Changing a helical minibinder against a RiboL-PSP-HEPN protein

A loop tryptophan, lying beside helices that present phenylalanine, isoleucine and leucine side chains, is the landmark of this binding site. The target is a RiboL-PSP-HEPN domain-containing protein from Alphaproteobacteria, possibly just one domain of it, and the design is a 75-residue minibinder.

Target sequence: MSISSNALRHSYRARLEALARKSPSDPEEQADWAKYVSVLISGYIEQSFKEILLEFVSSHEISRLDKYISDTWPESRNMKISNIDFILRSFDLSWSEKFNRWLESKDNYKSEINSLIASRNDIAHGKEANTTNVTLRSMRYRLAISLELIDELGSIIYGGNEESLIDELAS

Starting design: QRRRRREQARILIAAAAIMVHFVLDADDDDDHDHHHRLRPEATDALRTILELLEEYGDDTPDFVREIRSLLRRLQ

Predicted structure:
């Protein structure tokens, strides 16, 4: 319990912010860089949400459930908005209600996250797919949205700052 | 919150529902490839959850029905 307050998602976030600031001088290299970081951003969402859920589950001390979720979750699932919402509803309808209110308060966040996930899938299949909209600018915007998304998911599940809430639960 | 056992069972049901959702979502995305439609791992995991729920005793008959409903969806 206390060791979960040093969540890996915080260092992942710091790494992404550093990578996103870089601007290769050549335009073709900029596009490749944006695609690379976009793939990492989609992974950040998947791993960070999983980490938050595992912390929540661990607080209930259910035998084998941590391993069960870890084993069944890491397989490359699209963490598009509908899947996030389904997971939230499966645990608690109020989580889904808060999440949807937050999404409604934000212009284009749902579409930008879903487009990020679609681009990650297109990149994984080869660049003949429609990846021309993946630019440094769009990648940086989607990173900012993704960081807010993870912060909001933590807030919904724990009602505040993730580290503060985890520390509060541990005491 | 003295209903620790029921809360734990609710968490198990959520995990099961999530697993079934993602197995069926993958099948929808891959209409041409049906040989993974009924994942043996998913079925085995749901049966393991049933065993865990049995350890909780008679507090969870509604959750047992829910798991069986999820198993039927995997057919």
């Amino acid at each position: 319990m206390s060791i979960s307050s040093n969540a890996l998602r915080h260092s992942y976030r710091a790494r992404l912010e550093a990578l996103a600031r870089k601007s290769p001088s050549d335009p073709e290299e900029q596009a490749d860089w944006a695609k690379y970081v976009s793939v990492l951003i989609s992974g950040y969402i998947e791993q960070s949400f999983k980490e938050i859920l595992l912390e929540f589950v661990s607080s209930h001390e259910i035998s084998r459930l941590d391993k069960y979720i870890s084993d069944t979750w890491p397989e490359s699932r699209n963490m598009k908005i509908s899947n996030i919402d389904f997971i939230l509803r499966s645990f608690d309808l109020s989580w889904s209600e808060k999440f949807n209110r937050w999404l409604e308060s934000k212009d284009n966040y749902k579409s930008e996250i879903n487009s990020l996930i679609a681009s990650r899938n297109d990149i994984a299949h080869g660049k003949e797919a429609n990846t021309t909209n993946v630019t440094l600018r769009s990648m940086r915007y989607r990173l900012a949205i993704s960081l807010e998304l993870i912060d909001e998911l933590g807030s919904i599940i724990y009602g505040g700052n993730e580290e503060s809430l985890i520390d509060e639960l541990a005491s | 919150q003295r209903r620790r056992r029921r809360e734990q069972a609710r968490i198990l049901i959520a995990a099961a529902a999530i697993m079934v959702h993602f197995v069926l979502d993958a099948d929808d995305d891959d209409d041409h490839d049906h040989h993974h439609r009924l994942r043996p791992e998913a079925t085995d995991a749901l049966r393991t959850i049933l065993e865990l729920l049995e350890e909780y005793g008679d507090d969870t008959p509604d959750f047992v029905r829910e798991i069986r409903s999820l198993l039927r969806r995997l057919q």

All structures and binding changes here are computational predictions, with no measurement to confirm them.

Initially, the binder's first helix supplies most of the interface. Its Ile11 rests against target Phe56, Val57, His60 and Ile62, its Ala14 against target Ser90 and Phe91, and its Ile18 against target Trp73, Ile87, Ser90 and Phe91. Binder His21 hydrogen-bonds to target Asn83. Every change is in the binder, and each mutant is built from and compared with the working design, meaning the best so far.

With p.Ile11Val, predicted affinity is essentially unchanged. Valine is a carbon shorter but also branches next to the backbone, and it still reaches target Phe56, Val57, His60 and Ile62. That probably explains the tolerance. The working design keeps isoleucine.

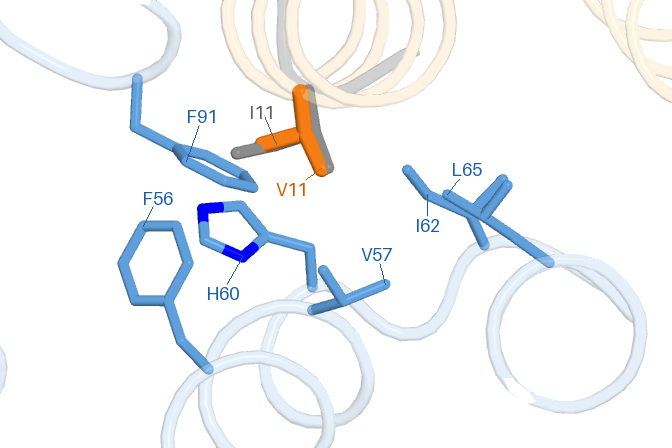
The p.Ile11Val change, with the old side chain gray, the new one orange, and target Phe56, Val57, His60, Ile62, Leu65 and Phe91 blue. The close-ups each come from a single predicted structure, whose polar contacts are dashed; only those that persist from model to model count as bonds in the text.

The mutant p.Asp44Lys scores above the working design and replaces it. This reverses a charge on the binder's second helix, but neither side chain touches the target consistently, so the contacts do not explain the gain.

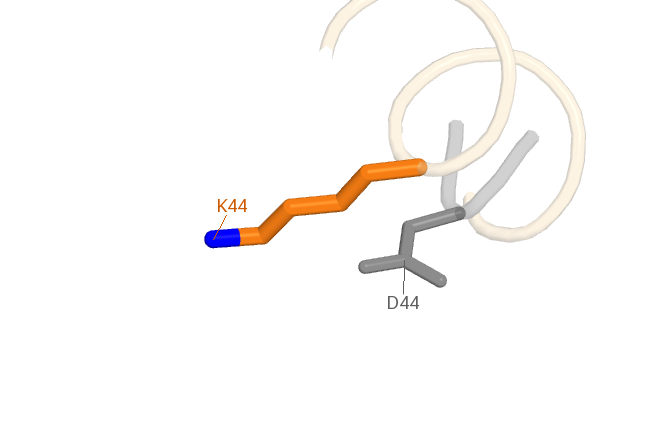
The p.Asp44Lys change, with no target residue near enough to draw.

The pair p.Ile11Lys + p.Leu52Gln is predicted to be severely damaging and is dropped. The mutant cannot be placed reliably on the target, leaving no new contacts to inspect. Putting a charge where Ile11 meets a largely nonpolar patch is the likelier cause, since Leu52 only grazes target Ser63 and Arg64, but the effects are not separated.

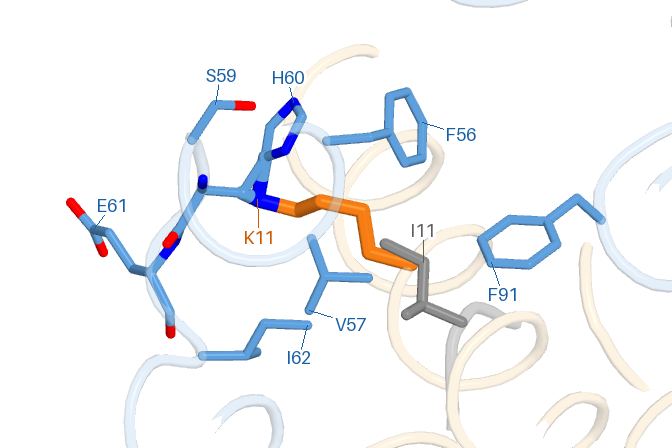
The p.Ile11Lys change with target Phe56, Val57, Ser59, His60, Glu61, Ile62 and Phe91.

For p.Ala14Arg + p.Leu52Val, predicted affinity falls sharply, and neither change is kept. Again no dependable binding arrangement emerges. Alanine's methyl group sits against target Ser90 and Phe91, where a long, charged arginine may not fit, although the valine could also contribute.

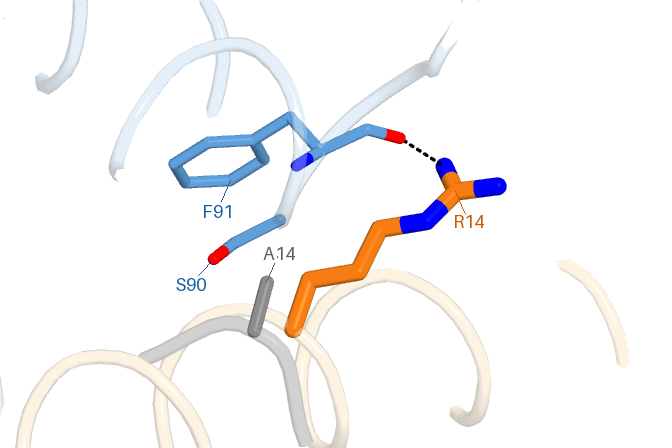
The p.Ala14Arg change with target Ser90 and Phe91.

Making p.Leu12Met brings a predicted gain and is carried forward. In the working design leucine contacts target Ile62 and Leu65, whereas methionine retains only Ile62. Its flexible, unbranched chain may settle more comfortably there, though the contacts alone do not show why it is favored.

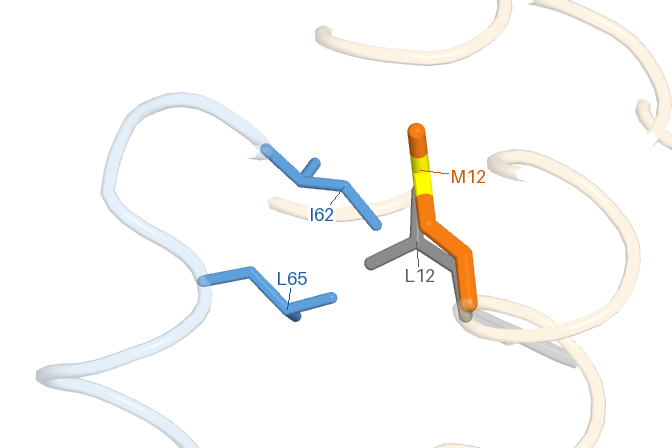
The p.Leu12Met change with target Ile62 and Leu65.

Together, p.Ala15Val + p.Thr48Val are predicted to be advantageous, and both enter the working design. Ala15 touches target Ile69, while Val15 also reaches Trp73 and Phe91. Val48 gives up threonine's hydrogen bond to target Tyr68 but stays against that residue. Elsewhere, binder Met19 picks up target Thr72, and binder Asp31 forms a salt bridge with target Arg77. Fuller nonpolar packing is a plausible reason, though neither change can be credited alone.

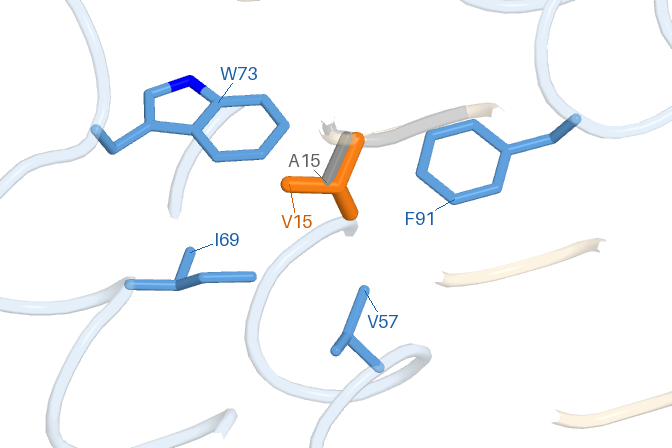
The p.Ala15Val change with target Val57, Ile69, Trp73 and Phe91.

The combination p.Ala17Arg + p.Lys44Pro scores below the working design and is discarded. Ala17 skims target Phe86, and arginine adds only a glancing contact with Ser90. Lys44 by now lies against target Tyr68, which proline hardly reaches, and the salt bridge from binder Asp31 disappears. Proline lacks the backbone hydrogen that helices use for bonding, so it may disturb the second helix. The arginine's share is unknown.

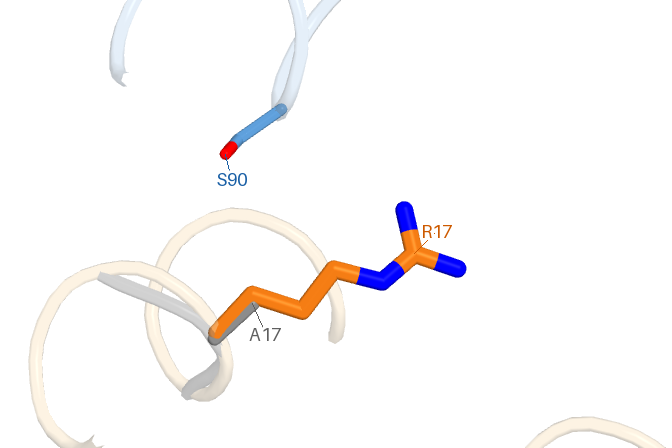
The p.Ala17Arg change with target Ser90.

The change p.Glu41His is predicted to be tolerated, with no real advantage, so glutamate stays. Histidine leans on target Thr72, where glutamate has no lasting contact. This added touch apparently counts for little.

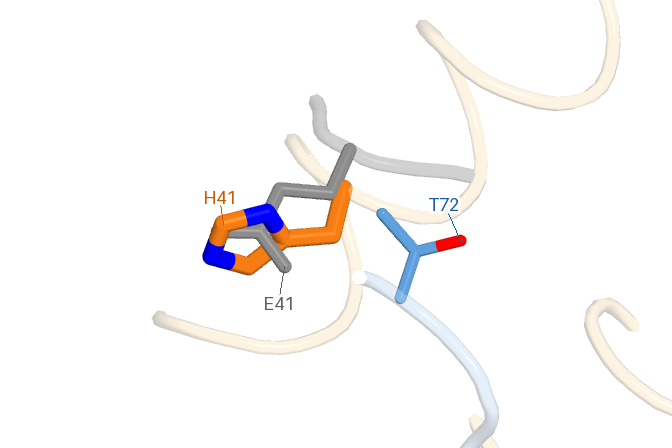
The p.Glu41His change with target Thr72.

At the same position, p.Glu41Asp scores level with the working design and is not adopted. Aspartate also meets target Thr72, while binder Val15 loses target Ile69. Similar outcomes for a ring and a short acid suggest that position 41 is permissive.

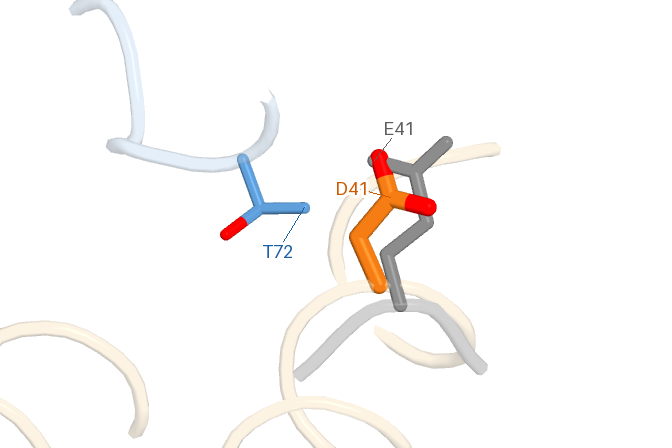
The p.Glu41Asp change with target Thr72.

Predicted affinity for p.Ala45Leu holds about steady, and alanine remains. A faint contact with target Thr72 gives way to leucine lying against target Tyr68. There seems to be room for a larger nonpolar group, but little reward for it.

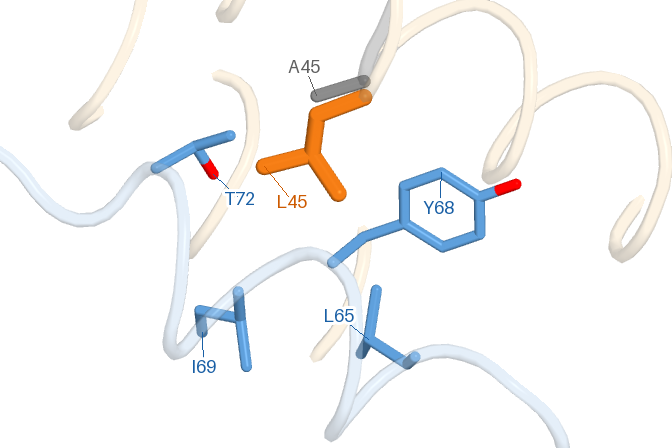
The p.Ala45Leu change with target Leu65, Tyr68, Ile69 and Thr72.

With p.Asp25Gln + p.His34Ser, predicted affinity rises, and this becomes the working design. Asp25 only brushes target Asn83, whereas the longer, neutral glutamine hydrogen-bonds to it. Ser34 gives up histidine's marginal contacts with target Glu75 and Arg77, and binder Asp31 loses its salt bridge to that arginine. The amide pairing may drive the gain, though it is not tested alone, and the bridge appears dispensable.

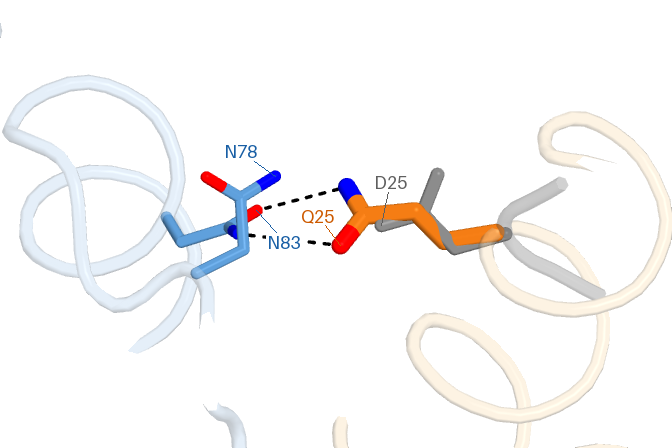
The p.Asp25Gln change with target Asn78 and Asn83.

The mutant p.Leu52Ile gives neither a clear predicted gain nor a loss, so leucine is retained. Leucine skirts target Ile62, Ser63 and Arg64, while isoleucine settles against Ile62. Either shape seems acceptable at this edge of the interface.

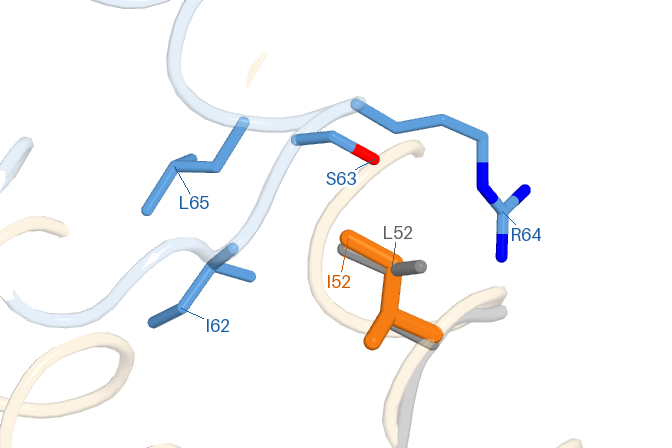
The p.Leu52Ile change with target Ile62, Ser63, Arg64 and Leu65.

Introducing p.Met19Phe leaves predicted affinity about where it is. Phenylalanine keeps methionine's contact with target Thr72 and extends to Trp73 and Pro74. Covering more of this loop brings no evident benefit, and methionine stays.

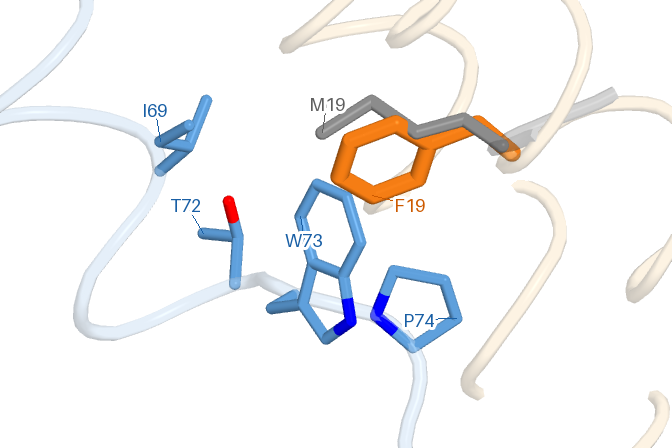
The p.Met19Phe change with target Ile69, Thr72, Trp73 and Pro74.

The pair p.Ile11His + p.Arg37Gln produces a large predicted loss and is rejected. His11 keeps target Phe56 and His60 and adds Phe91, but lets go of Val57 and Ile62. Gln37 loses arginine's slight touch on target Glu75. Binder Val15, Glu41 and Lys44 also lose their current contacts with target Phe91, Thr72 and Tyr68, respectively. A flat, polar ring at 11 may fit poorly and shift the binder, although a role for Gln37 cannot be excluded.

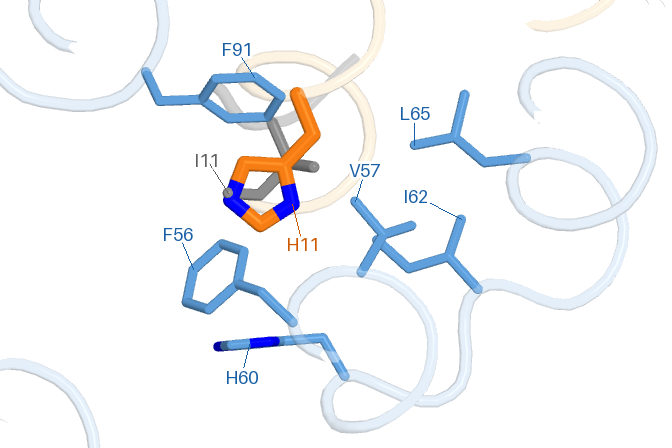
The p.Ile11His change with target Phe56, Val57, His60, Ile62, Leu65 and Phe91.

The mutant p.Ile11Leu + p.Ala14Ser scores far below the working design and is set aside. Leu11 trades target Ile62 for Leu65 and Phe91. Ser14 stays against target Phe91 and replaces alanine's packing against Ser90 with a hydrogen bond to its backbone. Binder Val15 gains target Leu65, but binder Phe22 loses target Ser76 and Asn83, and binder Glu41 loses target Thr72. Altered branching at 11, a hydroxyl at 14, or both may reseat the helix, conservative as these changes look.

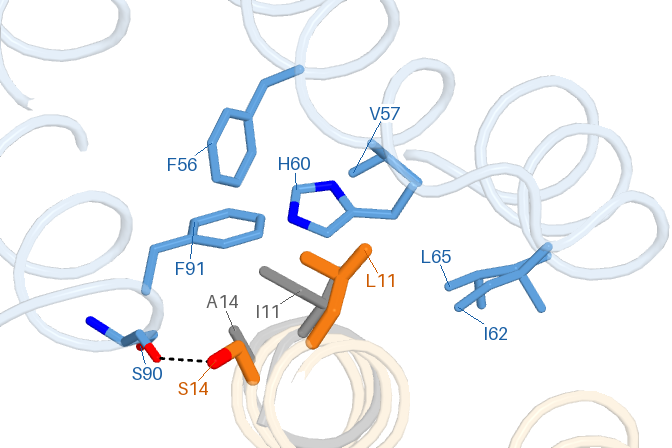
The p.Ile11Leu + p.Ala14Ser changes with target Phe56, Val57, His60, Ile62, Leu65, Ser90 and Phe91.

The best design overall carries p.Leu12Met + p.Ala15Val + p.Asp25Gln + p.His34Ser + p.Asp44Lys + p.Thr48Val. It scores far above the starting design, and its interface is predicted with confidence.

Final design: QRRRRREQARIMIAVAAIMVHFVLQADDDDDHDSHHRLRPEATKALRVILELLEEYGDDTPDFVREIRSLLRRLQ

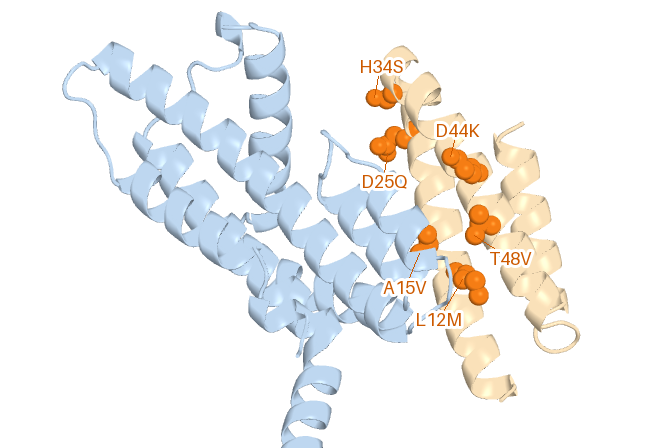
The whole final complex, with the target pale blue, the binder pale orange, and side chains that differ from the start as orange spheres.

For this target, the predictions favor a first helix with a closely fitted nonpolar face. Binder position 11 suits isoleucine or valine, both of which maintain contact with target Phe56, Val57, His60 and Ile62. Around it, the favored binder has methionine at 12, a small alanine at 14, valine at 15 and isoleucine at 18, the last three gathered around target Phe91. Farther along, binder His21 and Gln25 offer hydrogen bonds to target Asn83, and binder Phe22 covers target Pro74 and Ile87. On the second helix, Lys44 and Val48 lie against target Tyr68, while binder Glu51 and Glu55 form salt bridges with target Arg64. Binder positions 18, 21, 22, 51 and 55 are never varied, so their roles rest on modelled contacts alone.

The predictions argue against lysine, histidine or even leucine at binder position 11, arginine or serine at 14, and arginine at 17 combined with proline at 44, with the caveat that each is seen only in a double mutant. Extra bulk at 19 or 45 and the swaps tried singly at 41 and 52 are tolerated, but the contacts they add do not raise predicted affinity.